# Replacements in a minibinder for a DUF2795 domain-containing protein

The starting design was a 91-residue minibinder set against a DUF2795 domain-containing protein, mainly on the target's helices.

Target sequence: MAGKSEGGDPIKLQKALKDAHYPSSRDDLVSVAKHNKADGETVQRISGIDDKQYNGPDEVQKAVFRSS

Starting binder sequence: SDAVKLTRKEVKEVLAFVRMAKEIAKTGKIPSKSKEAKVAAEMAEAFGGNGVLDKMEKELERLAKEGDEVIVTSSAAITAVIQWEYYKKNS

Predicted structure:
């Protein structure tokens, strides 16, 4: 597995997802992140996950950090 | 699903991290000024109200009993590992 140049800050991701309702779609998570005023990098990372339903913030974090 | 390979020692370290976060979530008190305690406080903030810390602890306790190396597949346990790895990189 090729290494990533930067893993990012998992705490920024979780702050961006504050108050999200689950199950949630990718587009709804992007909307929550924008509402929470997440920076553009974090919004972009969330926008890049698979377009499916997510059942919790742990599933989203796995998708953001383990997709390559 | 993606998987993460850990030693028993690493599983126990992650479990200790999760237990600290659970205590912080329960009491509202951070036990020290260490980097470990600060990251655990961030975990408590992120996961303390949604049942994920309990899932993390239960899965890591099970894995700690399985052997010298384990394969971690659940999203809760992998999330805990991500937070622990971030602490290691920044400590």
């Amino acid at each position: 597995m090729a290494g990533k140049s930067e893993g990012g800050d998992p705490i920024k991701l979780q702050k961006a997802l504050k108050d999200a309702h689950y199950p949630s779609s990718r587009d709804d998570l992007v909307s929550v992140a924008k509402h929470n005023k997440a920076d553009g990098e974090t919004v972009q990372r969330i926008s890049g996950i698979d377009d499916k339903q997510y059942n919790g913030p742990d599933e989203v974090q796995k998708a953001v950090f383990r997709s390559s | 699903s993606d998987a993460v390979k850990l030693t028993r020692k690493e599983v126990k370290e992650v479990l200790a991290f999760v237990r600290m976060a659970k205590e912080i979530a329960k009491t509202g008190k951070i036990p020290s000024k260490s980097k470990e305690a600060k990251v655990a406080a961030e975990m408590a903030e992120a996961f303390g109200g949604n049942g994920v810390l309990d899932k993390m602890e239960k899965e890591l306790e099970r894995l700690a009993k399985e052997g010298d190396e384990v394969i971690v597949t659940s999203s809760a346990a992998i999330t805990a590992v991500i937070q622990w790895e971030y602490y290691k990189k920044n400590s």

The binder's helix 4 ran across the site, with S75, A76, I78 and T79 along the target's D58 to R66 stretch, and I82, Q83 and Y86 around target P10. Helices 2 and 3 flanked it near target I11, Q14, P57 and D58, while the binder's N-terminus lay beside target K62 and R66. All structures and effects on binding were computed, reflecting a prediction model's judgment of the interface rather than any measurement.

## Helices 2 and 4 near the target's first helix

The first variant was E42→D + S91→Q. Binder E42, in helix 2, rested against target I11, and the terminal S91 had no lasting contact. The pair ranked better and became the running best. D42 still touched target I11 and Q91 remained free, so the contacts did not explain the gain.

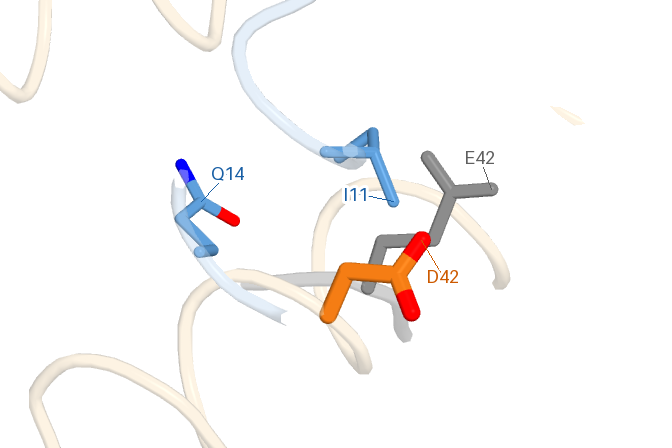
E42→D beside target I11 and Q14, with the old side chain gray, the new one orange and target residues blue. In every panel, a dashed line is a polar contact in that particular model; the description keeps to bonds found in a majority of the models.

In T73→I + I82→V, the binder's loop residue T73 had a backbone hydrogen bond to target K62, and I82 sat against target P10, Q61 and F65. This variant came out far behind in the prediction. Both new residues kept the same partners. Valine, a carbon shorter, may have filled the largely hydrophobic patch less well, though the loop replacement could also have been responsible.

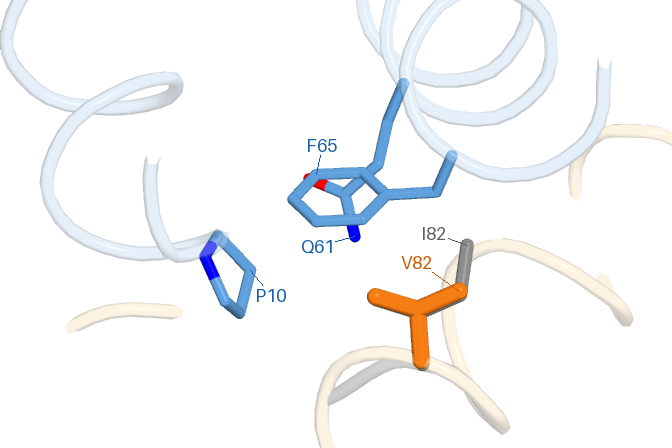
I82→V with target P10, Q61 and F65.

Q83→W replaced a helix 4 glutamine that, in the running best, hydrogen bonded to target Q14. The replacement was computed to be favorable and was carried forward. W83 lay against target P10, I11 and Q14 and hydrogen bonded to target Q61. Binder D2 gained a backbone bond to target R66, while binder T79 lost its backbone bond to Q61. The indole probably suited this spot because it could cover nonpolar surface and still donate a hydrogen bond.

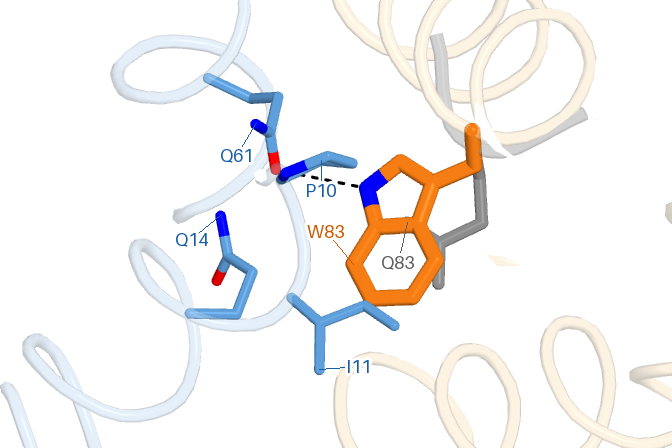
Q83→W among target P10, I11, Q14 and Q61.

## The N-terminus and the start of helix 4

S1→Q + V4→D altered binder S1, which touched target S68 and bonded to it through the backbone, and binder V4, which leaned on target R66. The ranking hardly moved, and the running best stood. Binder D4 and E85 formed salt bridges with R66, but Q1 had no steady partner and binder D2 lost its bond to R66. Gains and losses may have cancelled.

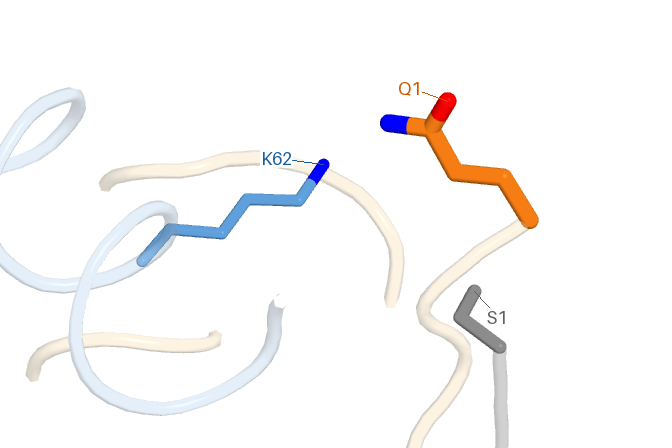
S1→Q near target K62, with the old binder laid onto the new pose.

V14→T + S75→A paired a helix 1 residue lacking steady target contact with a helix 4 serine lying against target D58, E59 and K62. By the model, this variant was more likely to bind, and it became the running best. A75 kept those neighbors, and T14 stayed out of contact. Binder S1 gained hydrogen bonds to target R66, and the backbone bond of binder D2 moved from R66 to target K62. Alanine's small size and preference for helices plausibly helped, although neither replacement was tested alone.

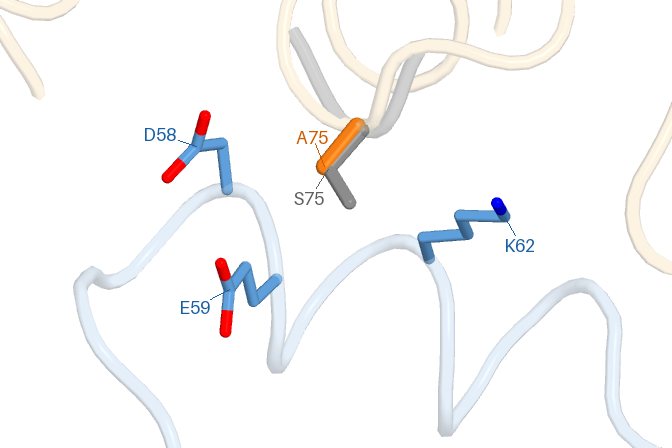
S75→A against target D58, E59 and K62.

A75→N + I78→E changed that alanine, still against target D58, E59 and K62, along with an isoleucine resting on target K62 and R66. It ranked worse. E78 made a salt bridge with K62, but N75 lost touch with that lysine, and binder S1 and D2 lost their hydrogen bonds to the target. Asparagine may have been too bulky for such a close approach.

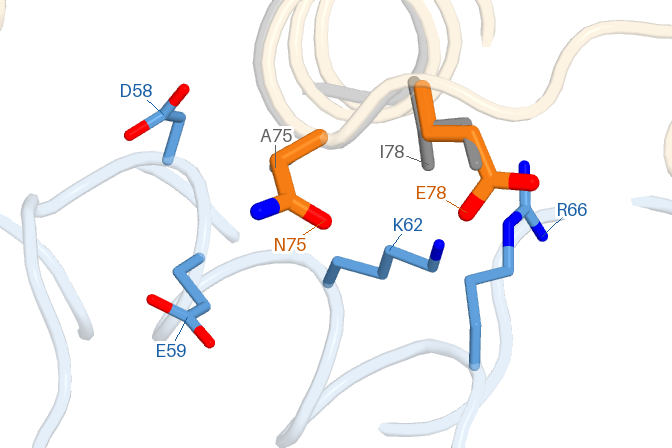
A75→N + I78→E with target D58, E59, K62 and R66.

V4→I enlarged the binder's strand residue that lay on target R66. The prediction was essentially unchanged, so valine stayed. Isoleucine met the same arginine, and its extra carbon apparently found nothing more to cover.

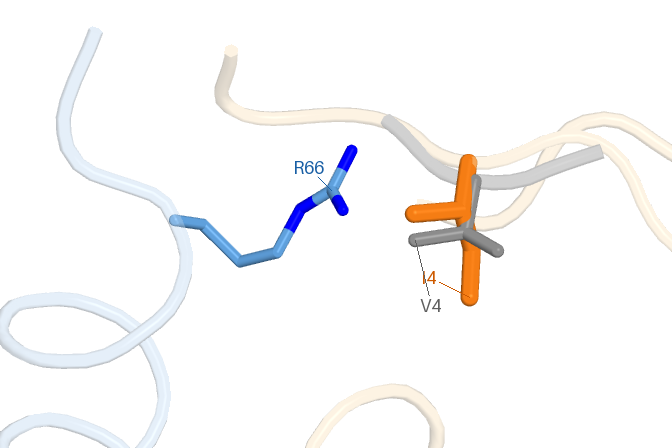
V4→I beside target R66.

## Along helix 4 and its flanks

A46→E put a charge into helix 2, where alanine had touched target Q14. The replacement was computed to be unfavorable. E46 kept that contact and formed a salt bridge with target K15, but binder S1 lost a hydrogen bond to target R66 and binder V52 lost contact with target D58. Accommodating the longer side chain may have shifted the binder at a cost the bridge did not repay.

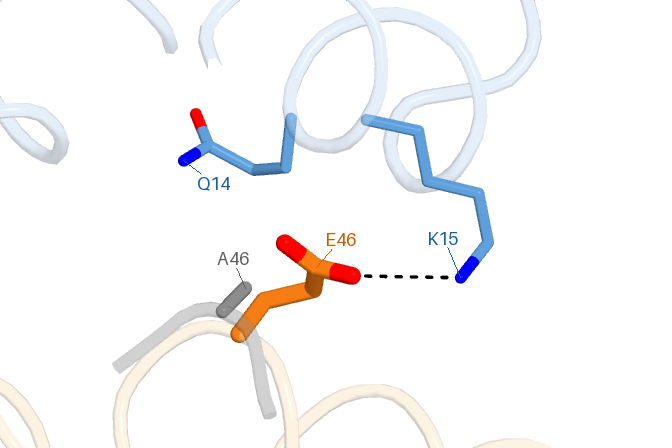
A46→E with target Q14 and K15.

Y86→M + K89→L changed the far end of helix 4, where Y86 covered target D9, P10 and I11 and K89 touched target M1. The variant came out behind the running best. M86 reached P10 and I11 but not D9, and L89 had no stable partner. Losing the broad aromatic ring was a plausible cause, though the pair did not isolate it.

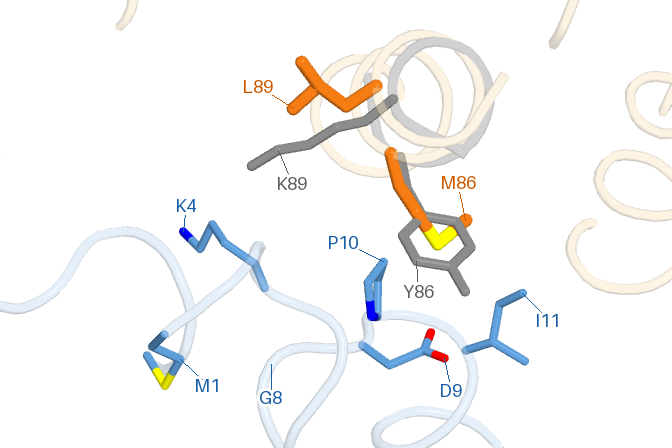
Y86→M + K89→L with target M1, K4, G8, D9, P10 and I11.

D2→N removed the charge from a binder residue whose backbone bonded to target K62. It ranked level with the running best and was not kept. N2 preserved the bond and also rested against K62, consistent with an interaction that depended little on the side chain.

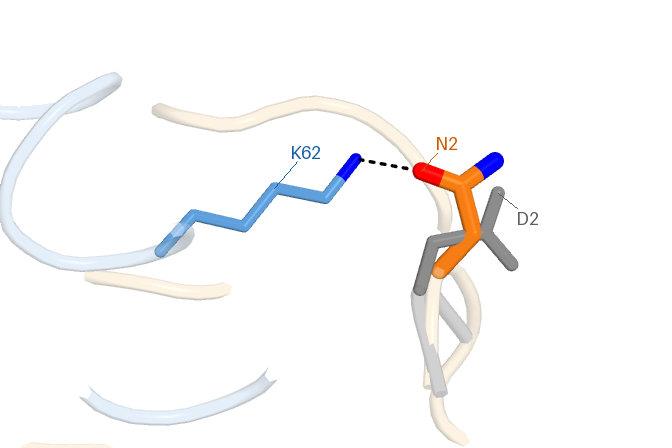
D2→N beside target K62.

K55→N + Y86→L replaced a helix 3 lysine salt-bridged to target D58 and the tyrosine over target D9, P10 and I11. The model rated this variant less likely to bind. The bridge disappeared, L86 missed D9, and the binder's N-terminal segment lost contacts with target K62 and R66. Either the missing charge pair or the missing ring could have accounted for the decline.

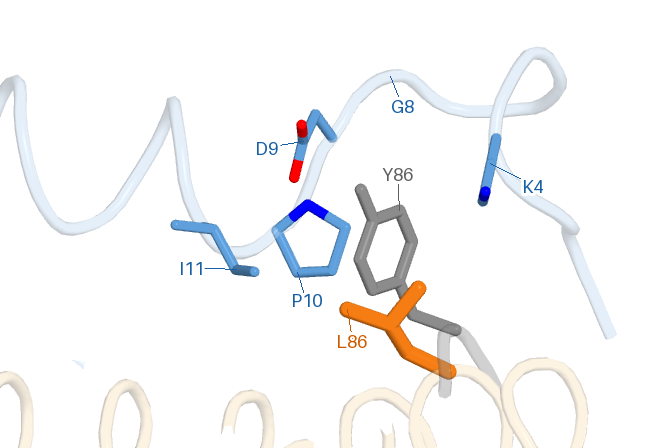
Y86→L with target K4, G8, D9, P10 and I11.

T79→H + Y86→E combined another replacement of that tyrosine with one in the middle of helix 4, where T79 nestled against target D58 and Q61 and hydrogen bonded to the D58 backbone. The variant ranked far worse. The model could not place the binder with confidence, so no new contacts could be read. Histidine may have crowded a close-fitting site, and glutamate may have been poorly suited to the nonpolar surface beside target D9.

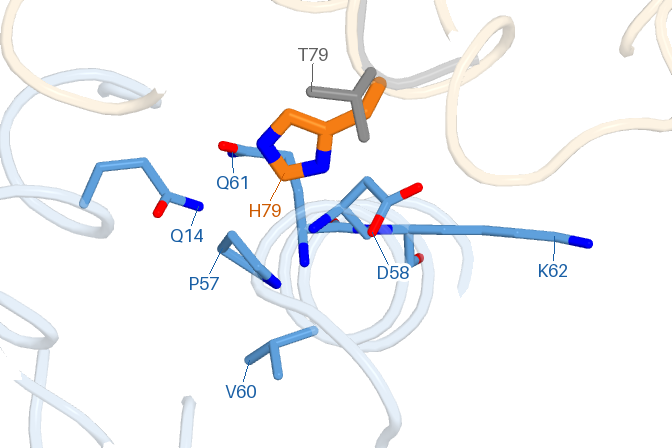
T79→H laid onto the earlier design's pose, with target Q14, P57, D58, V60, Q61 and K62.

V4→I + V52→E involved the binder valine on target R66 and a helix 3 valine on target P57 and D58. The pair fell behind in the prediction. Both new residues kept those partners, but E52 brought its negative charge close to D58, and binder D2 lost its bond to target K62. Since V4→I alone had been neutral, repulsion at binder position 52 was the likely cause.

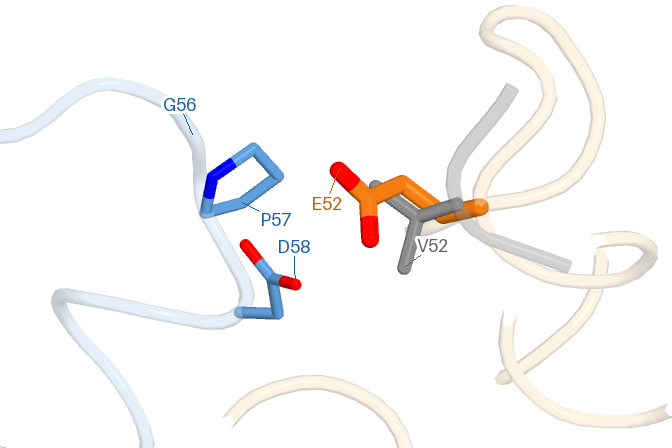
V52→E near target G56, P57 and D58.

D42→Y + K89→A exchanged the binder residues touching target I11 and M1, respectively. Predicted binding was about the same, and neither was adopted. Y42 spanned target I11 and K15, while A89 lost M1. Both positions may have been tolerant, or a gain at one offset a loss at the other.

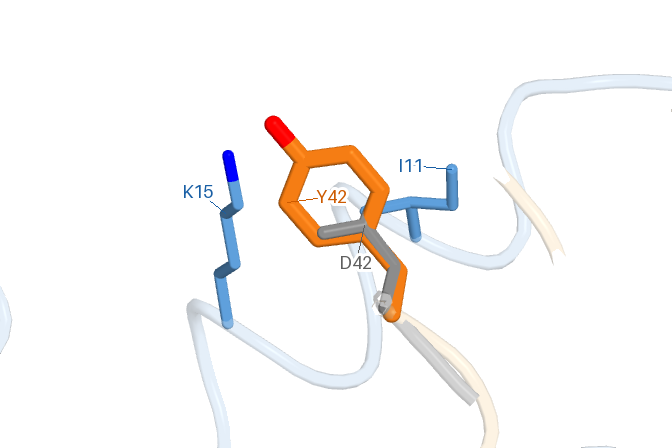
D42→Y beside target I11 and K15.

## The contact face of helix 4

I78→D placed an acid where isoleucine had lain against target K62 and R66. The change was computed to be roughly neutral and was not retained. D78 formed a salt bridge with R66, and binder I82 also reached that arginine, but binder S1 and D2 lost their hydrogen bonds to the target. As with V4→D, pairing with R66 seemed to trade one interaction for another.

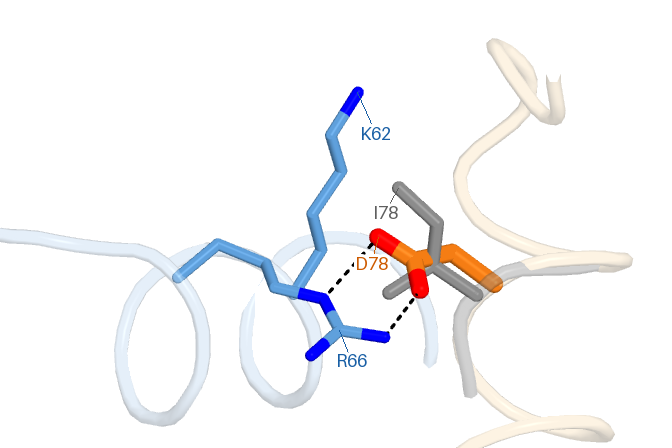
I78→D with target K62 and R66.

W83→T + N90→Q replaced the tryptophan that covered target P10, I11 and Q14 and bonded to Q61, plus an asparagine hydrogen bonded to target K4. By the model, the variant was far less likely to bind. T83 retained only P10 and I11, Q90 lost K4, and the bonds from binder S1 and D2 disappeared. A new salt bridge between binder D42 and target K15 did not compensate. Given the earlier gain from Q83→W alone, removing the indole probably explained much of the drop.

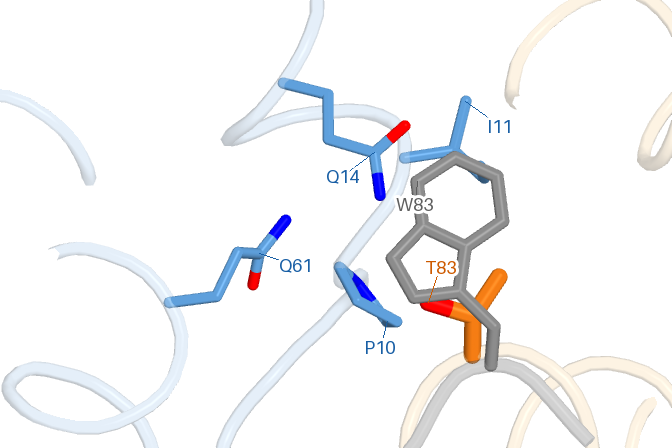
W83→T among target P10, I11, Q14 and Q61.

In S1→Y + I82→T, the binder's serine had been hydrogen bonded to target R66, and its isoleucine had rested on target P10 and F65. The combination was computed to be strongly unfavorable. Y1 made no lasting contact, T82 kept only F65, and binder D2 and V4 lost their holds on target K62 and R66. Both variants that shrank residue 82 had fallen far behind, suggesting a need for hydrophobic bulk, although each carried another replacement.

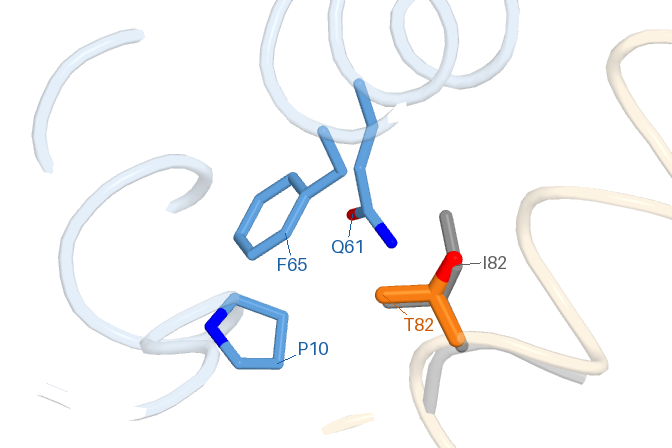
I82→T with target P10, Q61 and F65.

E45→L + K89→R changed a helix 2 glutamate with no steady target partner and the lysine touching target M1. The variant ranked about even with the running best, which was retained. L45 stayed off the target, R89 hydrogen bonded to the backbone of target G8, and binder D2 lost its bond to target K62. One peripheral contact had apparently substituted for another.

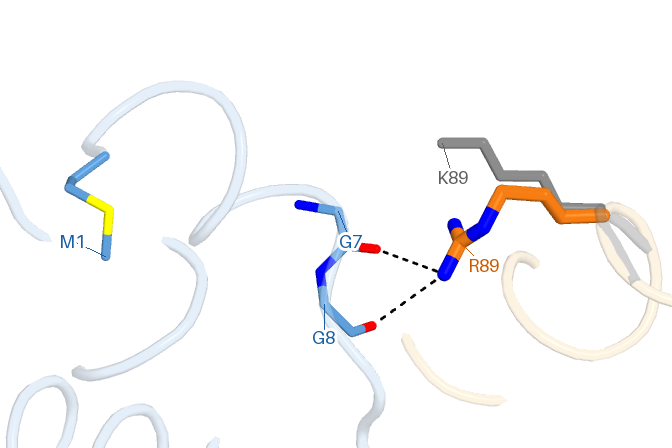
K89→R near target M1, G7 and G8.

## The whole interface

The overall best design carried V14→T + E42→D + S75→A + Q83→W + S91→Q. It ranked far better than the start, and its interface was predicted with confidence. Of these replacements, only Q83→W had been tested alone.

Final binder sequence: SDAVKLTRKEVKETLAFVRMAKEIAKTGKIPSKSKEAKVAADMAEAFGGNGVLDKMEKELERLAKEGDEVIVTSAAAITAVIWWEYYKKNQ

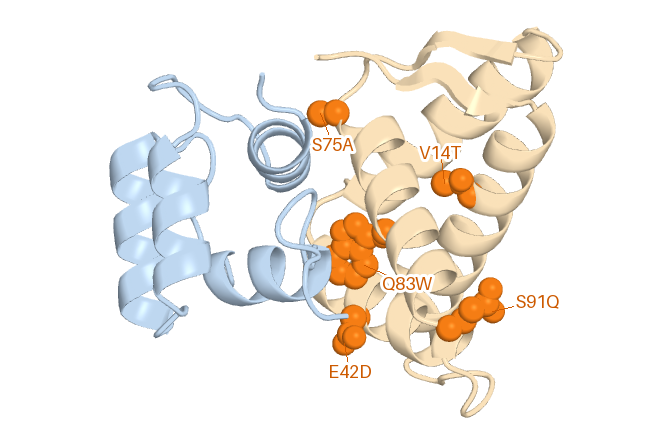
The whole final complex, with the target pale blue, the binder pale orange and side chains that differ from the start as orange spheres.

For this target, the predictions favored an interface carried by the binder's helix 4. Small residues, A75 and the hydrogen-bonding T79, fitted against the target's D58 to K62 stretch. Large hydrophobic or aromatic residues, I82, W83 and Y86, together covered target P10, I11 and F65, with W83 also bonding to target Q61. The evidence was most direct for W83, since the other preferences came from paired replacements.

On the flanks, the favored binder had a small A46 against target Q14, a nonpolar V52 and a positive K55 beside target D58, and an N-terminus hydrogen bonded to target K62 and R66. Binder positions 2, 4, 42, 45, 78 and 89 each accepted some change with little predicted effect. The predictions argued against variants that shrank binder residues 82 or 83, removed the ring at 86, enlarged 75 or 79, or put glutamate at 46 or 52. They favored close fit and coverage of the nonpolar patch over added salt bridges, which never brought a variant out ahead.